# Substitutions in a nanobody designed against a transposase zinc-finger domain-containing protein

The target was the transposase IS204/IS1001/IS1096/IS1165 zinc-finger domain-containing protein of Syntrophobacterales bacterium CG_4_8_14_3_um_filter_49_14, possibly a single domain of it.

Target sequence: MQLKTILNRVQKHSSFVYTDVRFVEGDPDEIEIDIRPRRGSRATCSGCGRRGASYDTLPARRFQFVPLWGILVFFVYPMRRVDCRRCGVTVEQVPWAEGKSPITTSYAWFLAG

Starting nanobody, numbered sequentially: DVQLVESGGGLVNPGGSLRLSCAASGRTFRRSIMGWFRQAPGKEREFVVAIGKNGFTVDAVSLEGRFTISRDNAKNTVYLQINSLRPEDTAVYYCASIGIIRIYNGRIYAEVRYWGQGTLVTVSS

In silico complex, binder last:
Amino acid sequence: MQLKTILNRVQKHSSFVYTDVRFVEGDPDEIEIDIRPRRGSRATCSGCGRRGASYDTLPARRFQFVPLWGILVFFVYPMRRVDCRRCGVTVEQVPWAEGKSPITTSYAWFLAG
Amino acid sequence: DVQLVESGGGLVNPGGSLRLSCAASGRTFRRSIMGWFRQAPGKEREFVVAIGKNGFTVDAVSLEGRFTISRDNAKNTVYLQINSLRPEDTAVYYCASIGIIRIYNGRIYAEVRYWGQGTLVTVSS
């Protein structure tokens, strides 16, 4: 599996990096893609949209991305909480998903069509 | 139980081609990721290429696309086509049933469920 091929099919986000990639046997087979914040990036408050100091890191969540060739694709990301001066401690907003949704925005549009 | 039996190894000239076969037994072949590894004299066993049941492939970038995997689910057989053979391709080639392939920092790691016994490929002038 060429990492470049997987990354070309996954949305790029400037404040995040893709790290570990796993191809896992299953029915259907799965690809899991670990995401981590880029060094030095700050989390975005989901309440007001301002960047804030990191409060802590939650257990990793899986976000289902659009399947590729019948292969399930997931982002795996431990959400940060933000210590926001306006909103208090809130879960960060990430560019690939809205709210508590277990699927990416791209996959939500795929399902709606 | 899964049994993996490789065949097709032998002595070939540089620049030649060779097709290896791996016949699998057992009911798990059709749902498994299948792959090929090789072990040259004095070296550790290394990943070559793998294929999922829907045809998605993972290959080692350093092999420059000279190694092509395919599978025939009706015959429970996986193949490795090796082209433009070089002396450094001399190795024992192993078929494998793989549960997980990880790619981390450009390195490939595999959790292999079952190994074949291997077939020797020797490249000489």

All structures and binding changes were computed, and none was measured in the laboratory.

## Trial 1: G52N and N54Y

The G52N/N54Y variant was predicted to bind far less tightly than the template (the best design so far, here the starting nanobody). In CDR2, G52 had grazed target F23 and D29, while N54 had hydrogen-bonded to the backbone of target W69 and rested against I71. The variant could not be placed reliably. Either larger side chain may have crowded the interface.

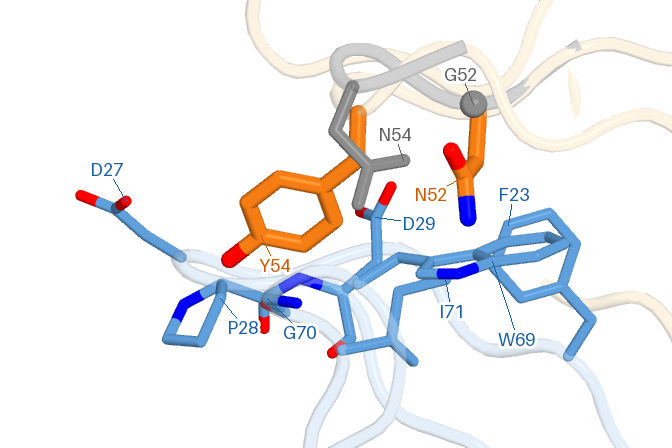
G52N and N54Y laid onto the template's pose, with old side chains gray, new ones orange and target residues, including F23, D29, W69 and I71, blue. The close-ups each come from a single predicted structure, whose polar contacts are dashed; a bond that most other predictions lack is treated as absent in the text.

## Trial 2: I101F

Predicted affinity for the I101F variant fell sharply. In CDR3, I101 had shared a backbone hydrogen bond with target F23 and packed against that residue. Phenylalanine gave no dependable complex, suggesting that hydrophobicity was not enough and that its ring fitted poorly beside the target's own.

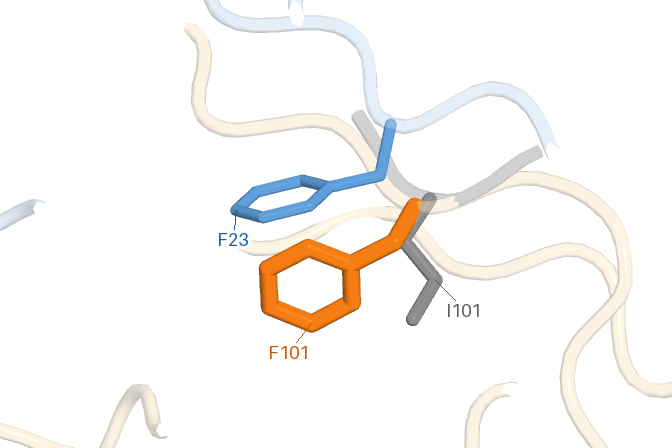
I101F with target F23.

## Trial 3: G52S and V58Y

Given G52S and V58Y, the model expected diminished binding. The nanobody adopted a different pose. Its S52 brushed target E25 instead of F23 and D29, and Y58 hydrogen-bonded to E25, whereas V58 had lain against F23. The new polar contact apparently did not compensate for the altered fit, though neither substitution could be blamed individually.

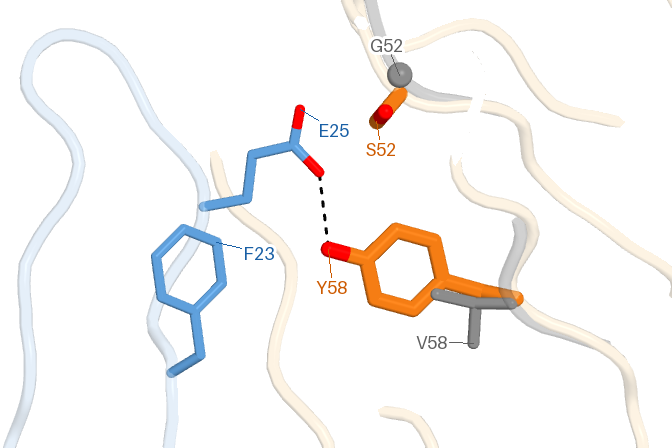
G52S and V58Y with target F23 and E25, the old binder laid onto the new pose.

## Trial 4: I101T

Under I101T, predicted binding was much worse, and the pose was unresolved. Threonine kept isoleucine's branching but offered a smaller, more polar surface to target F23. Together with I101F, this suggested that the position needed both aliphatic character and a particular size.

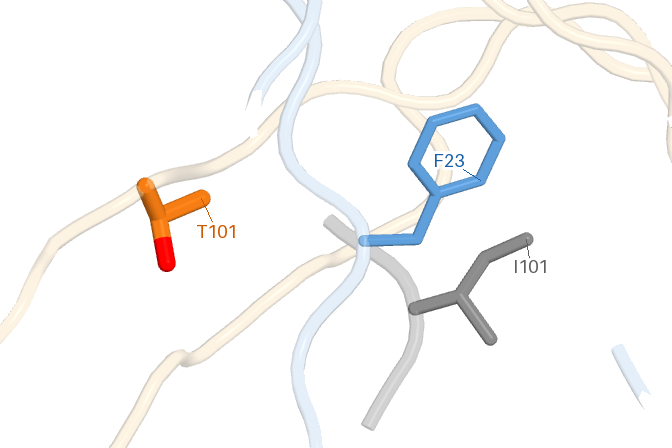
I101T laid onto the template's pose, with target F23.

## Trial 5: K53R and G99V

The K53R/G99V variant was predicted to bind far worse. Binder K53 had formed a salt bridge with target D29 and hydrogen bonds involving G26 and D29, while G99 in CDR3 had bonded backbone to backbone with target E25. No reliable pose emerged. Arginine preserved the charge, so its shape or the branched valine may have been responsible.

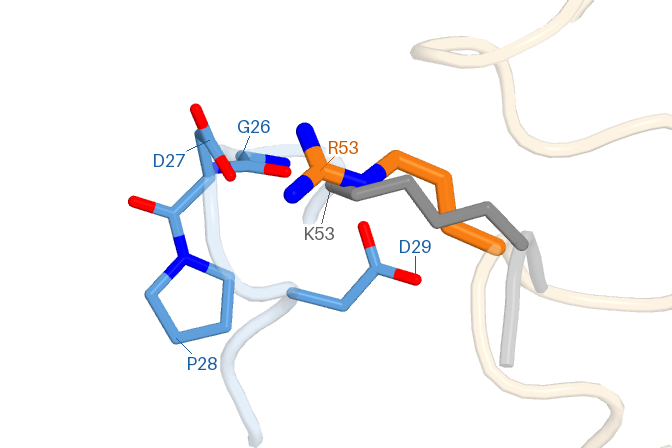
K53R laid onto the template's pose, with target G26, D27, P28 and D29.

## Trial 6: F56G and G99T

Placed in the template, F56G and G99T shifted predicted binding very unfavorably, leaving no trustworthy pose. Binder F56 in CDR2 had covered a hydrophobic patch formed by target M1, F23, I31, W69 and I71, which glycine could not fill. Threonine at 99 might also have disturbed the backbone bond to target E25, and the two effects were inseparable.

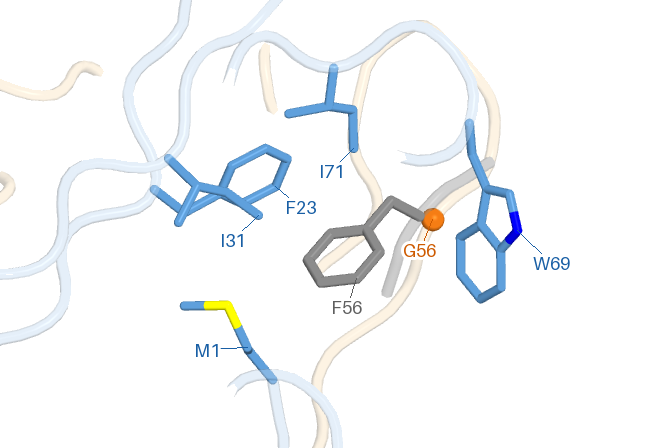
F56G laid onto the template's pose, with target M1, F23, I31, W69 and I71.

## Trial 7: V58R

Taken alone, V58R was expected to weaken binding greatly. Binder V58 had packed against target F23, and the arginine variant found no convincing placement. A long, charged side chain probably suited this nonpolar surface poorly.

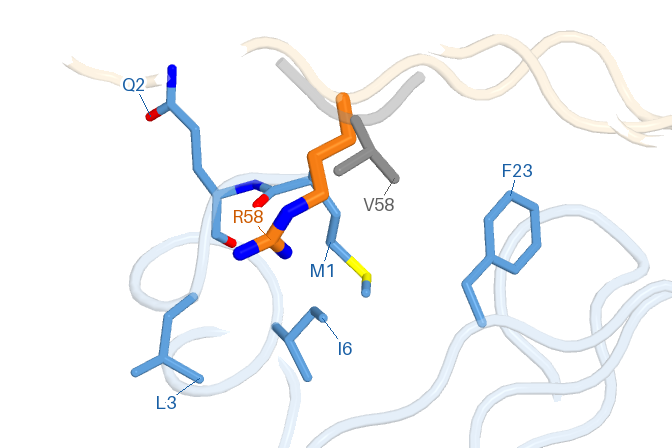
V58R laid onto the template's pose, with target M1, Q2, L3, I6 and F23.

## Trial 8: N54G

Predicted affinity for the N54G variant dropped steeply, and its pose was uncertain. Glycine removed the side chain that had reached target W69 and I71. Lost contact or a more flexible CDR2 could have accounted for the result.

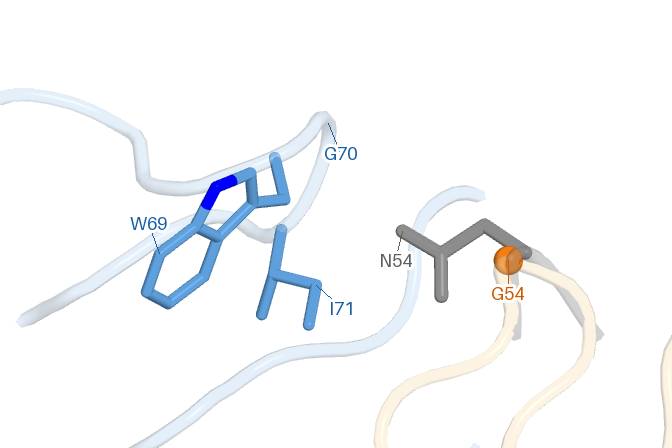
N54G with target W69, G70 and I71.

## Trial 9: I33V

Given I33V, the model expected greatly diminished binding and settled on no firm pose. In CDR1, I33 had lain across target F23, V24 and E25. Valine was shorter by only one carbon, which suggested that close packing here depended on isoleucine's full reach.

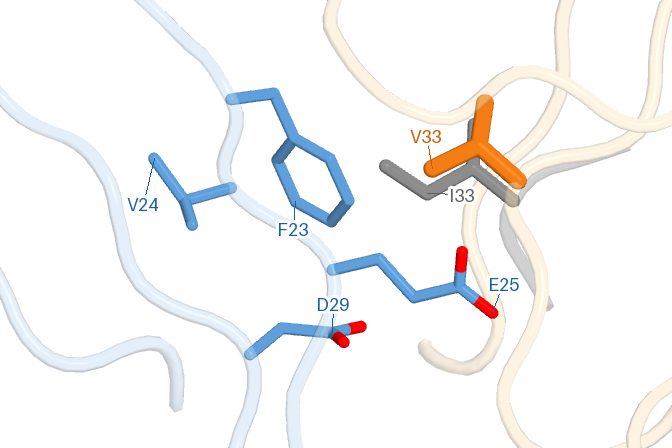
I33V with target F23, V24, E25 and D29.

## Trial 10: S32V

Under S32V, modelled binding was far worse, with no dependable pose. Binder S32 in CDR1 had only skimmed target E25, so its contacts did not explain so large a loss. A branched, nonpolar group may have suited the neighboring carboxylate or the loop poorly.

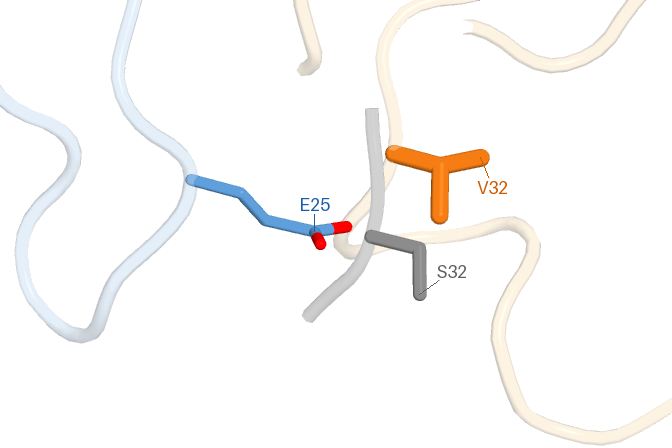
S32V with target E25.

## Trial 11: N54S and Y104H

The N54S/Y104H variant was predicted to bind better, and it became the template. Binder S54 exchanged asparagine's contacts with target W69 and I71 for backbone and side-chain hydrogen bonds to D29. In CDR3, H104 rested against target D20 as tyrosine had, and added a hydrogen bond to it. Binder K53 lost its bond to the G26 backbone and its salt bridge with D29. Both new residues donated hydrogen bonds to target aspartates, a plausible benefit, but neither was tested alone.

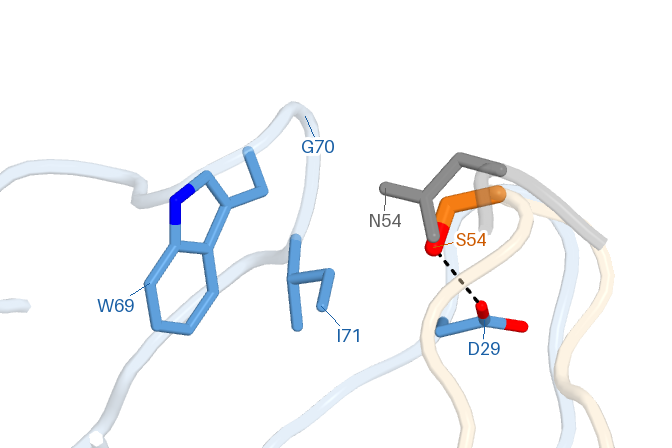
N54S with target D29, W69, G70 and I71.

## Trial 12: S32N and G99P

Placed in the new template, S32N and G99P left predicted binding about where it was, and were not kept. Binder S32 now hydrogen-bonded to target E25, whereas N32 made only slight contact. P99 preserved the backbone bond to E25 and added packing there, while binder R113 lost its own packing against E25. These changes may have offset one another, and position 99 evidently did not strictly require glycine.

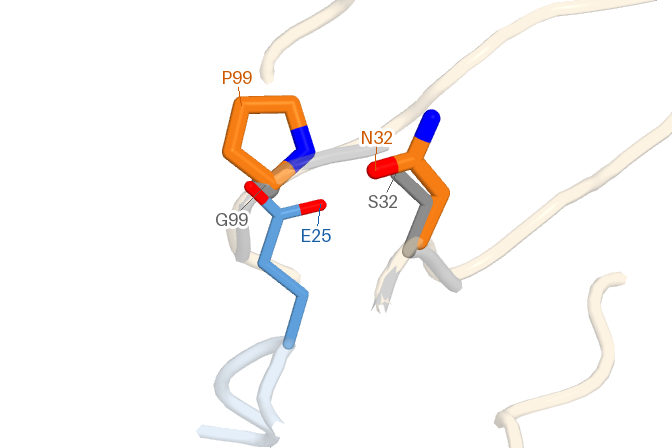
G99P and S32N with target E25.

## Trial 13: K53Y

Taken alone, K53Y was expected to leave binding about as tight as the template's, and it was not adopted. Tyrosine gave up the salt bridge that K53 now made with target D27, but kept the packing against D27 and the backbone hydrogen bond to D29. Binder F56 also gained contact with D29. A positive charge at 53 therefore appeared dispensable.

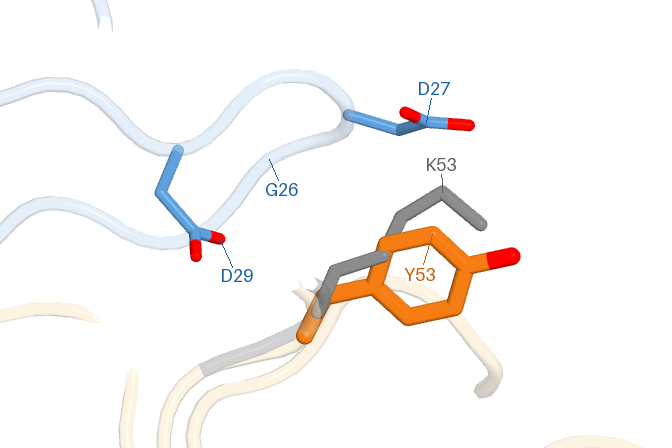
K53Y with target G26, D27 and D29.

## Trial 14: R31E and G52A

Predicted affinity for the R31E/G52A variant fell markedly. In CDR1, R31 had shared a backbone hydrogen bond with target G26, but E31 only brushed E25 and G26. Binder A52 packed against target F23, while I33 lost contact with V24 and K53 lost its backbone bond to D29. New bonds from binder K53 and H104 to the backbones of target G26 and T19, respectively, did not compensate. Repulsion from the target's acidic loop, crowding by alanine, or both may have contributed.

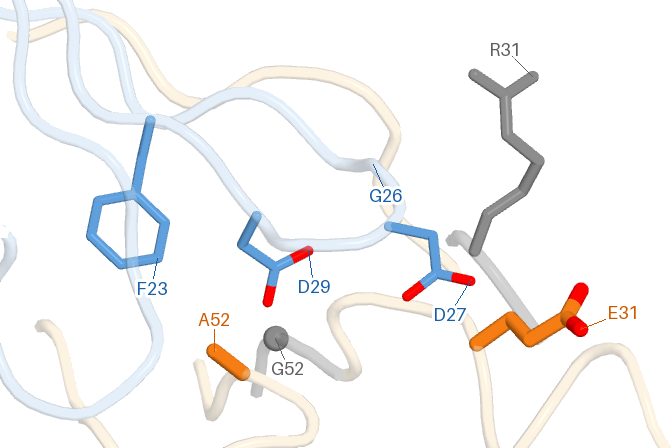
R31E and G52A with target F23, G26, D27 and D29.

## Trial 15: G99D

Given G99D, the model expected much weaker binding and produced no credible pose. Aspartate introduced a negative charge where the binder's backbone met target E25, so repulsion was plausible. Since the neutral valine and threonine had also appeared in poor variants, while proline was tolerated, shape or backbone geometry may have mattered too.

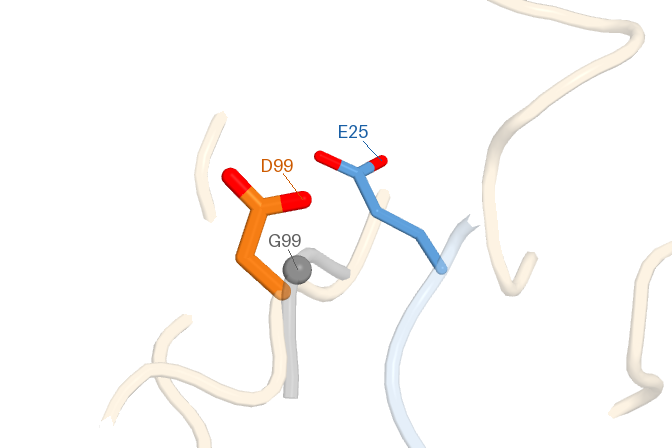
G99D laid onto the template's pose, with target E25.

## Trial 16: S54A and R113F

Under S54A and R113F, predicted binding was essentially unaffected, and the template was retained. Binder A54 lost serine's hydrogen bonds to target D29 and rested against G70. In CDR3, F113 gave up arginine's salt bridge with target E25 and scarcely reached it. Binder K53 moved its salt bridge from D27 back to D29 and regained its bond to G26, which may have cushioned these losses.

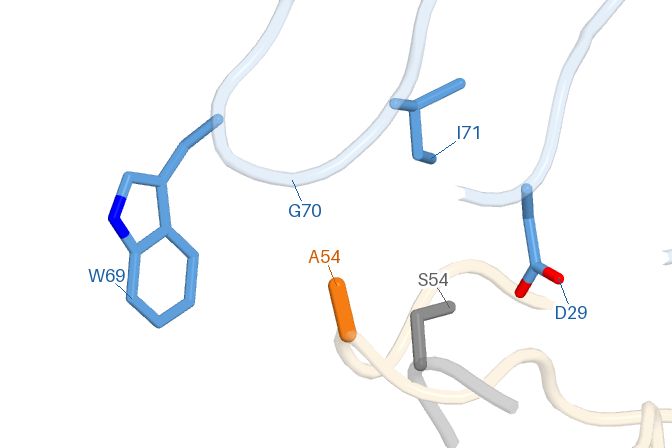
S54A with target D29, W69, G70 and I71.

## Trial 17: I103T

The I103T variant was predicted to bind far worse, and could not be placed with confidence. In CDR3, I103 had made a backbone hydrogen bond with target V21, which threonine could in principle have kept. That contact did not explain the loss, although the nonpolar side chain may have helped hold the loop against the target strand.

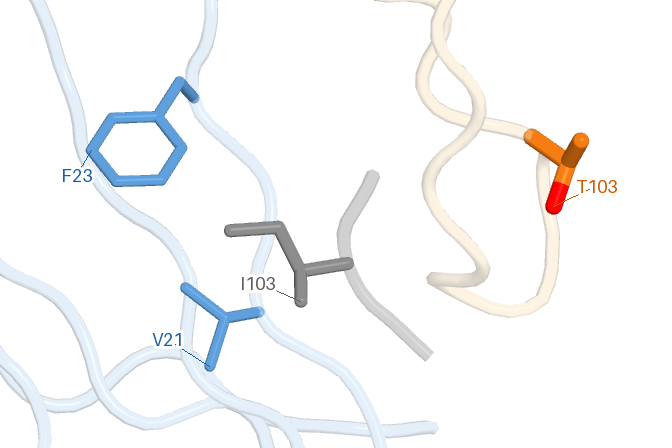
I103T laid onto the template's pose, with target V21 and F23.

## Trial 18: F56L

Placed in the template, F56L shifted predicted binding favorably, and it was carried forward. Binder F56 had been resting against target F23 and I71. Leucine kept these contacts and also reached M1, Q2, L3 and I31, although binder R102 lost its salt bridge with target D20. The smaller, more flexible side chain probably settled into the hydrophobic patch better than the rigid ring.

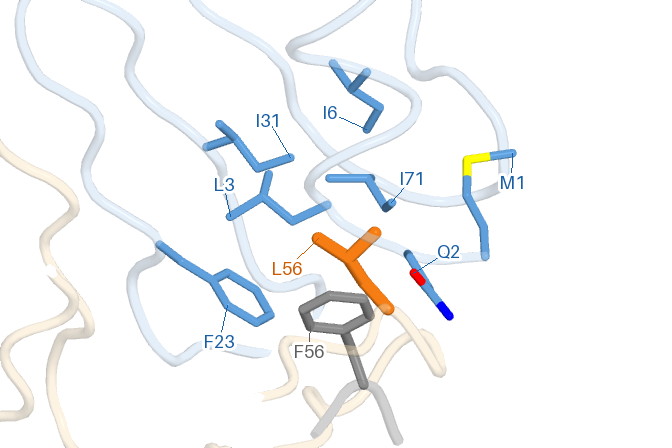
F56L with target M1, Q2, L3, I6, F23, I31 and I71.

## Trial 19: G52R and G99A

The G52R/G99A variant was expected to bind far less tightly than the template, and was set aside with its pose undetermined. Binder G52 had lain just within reach of target F23 and D29, perhaps leaving little room for arginine. Alanine at 99 may also have disturbed the backbone bond to target E25.

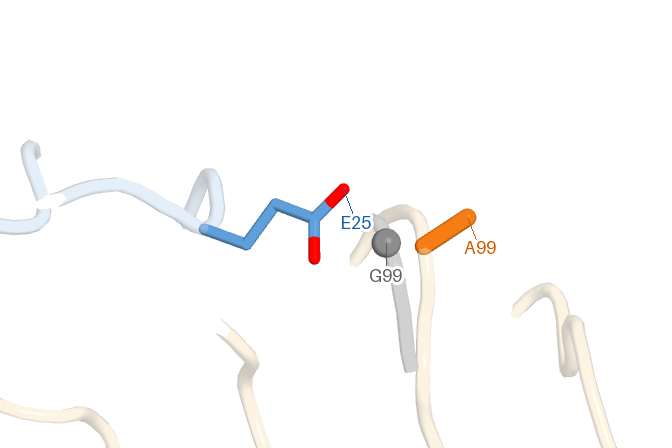
G99A laid onto the template's pose, with target E25.

## The best design and what the predictions favored

The best design carried N54S, F56L and Y104H. It was predicted to bind far better than the starting nanobody, with moderate confidence in the modelled interface.

Final sequence: DVQLVESGGGLVNPGGSLRLSCAASGRTFRRSIMGWFRQAPGKEREFVVAIGKSGLTVDAVSLEGRFTISRDNAKNTVYLQINSLRPEDTAVYYCASIGIIRIHNGRIYAEVRYWGQGTLVTVSS

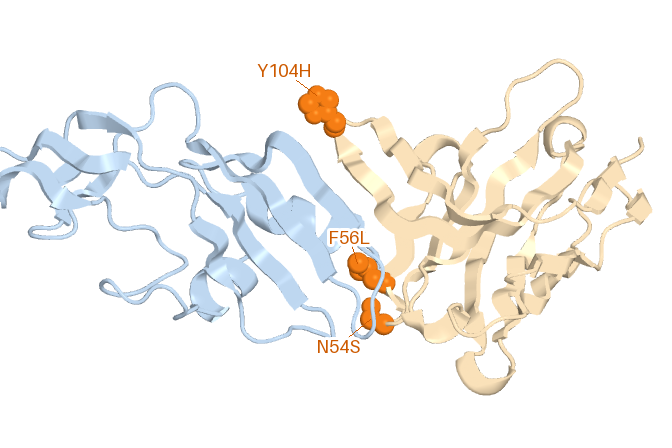
The final complex, with the target pale blue, the binder pale orange and the side chains that differ from the start as orange spheres.

The predictions favored a binder that paired with the target's backbone and fitted closely around F23. Binder I103, I101 and G99 made backbone hydrogen bonds with target V21, F23 and E25, respectively, while R31 bonded likewise to G26, and T57 to M1 and L3. Binder I33, L56, V58 and I101 surrounded target F23, and I100 rested against V24. Aliphatic side chains were preferred: isoleucine at 33, 101 and 103, valine at 58, and leucine over phenylalanine at 56.

Near the target's acidic loop, the predictions favored serine at binder position 32 and a small side chain other than glycine at 54, either serine or alanine. Histidine at 104 was favored only in combination with N54S. The salt bridges from binder positions 53, 102 and 113 each proved expendable in some variant.

The predictions argued against shortening I33, making 101 or 103 polar, or introducing phenylalanine at 101, valine at 32, arginine at 58 or aspartate at 99. Evidence from paired substitutions was less certain, but favored keeping glycine at 52, using glycine or proline at 99, and avoiding an acidic residue at 31.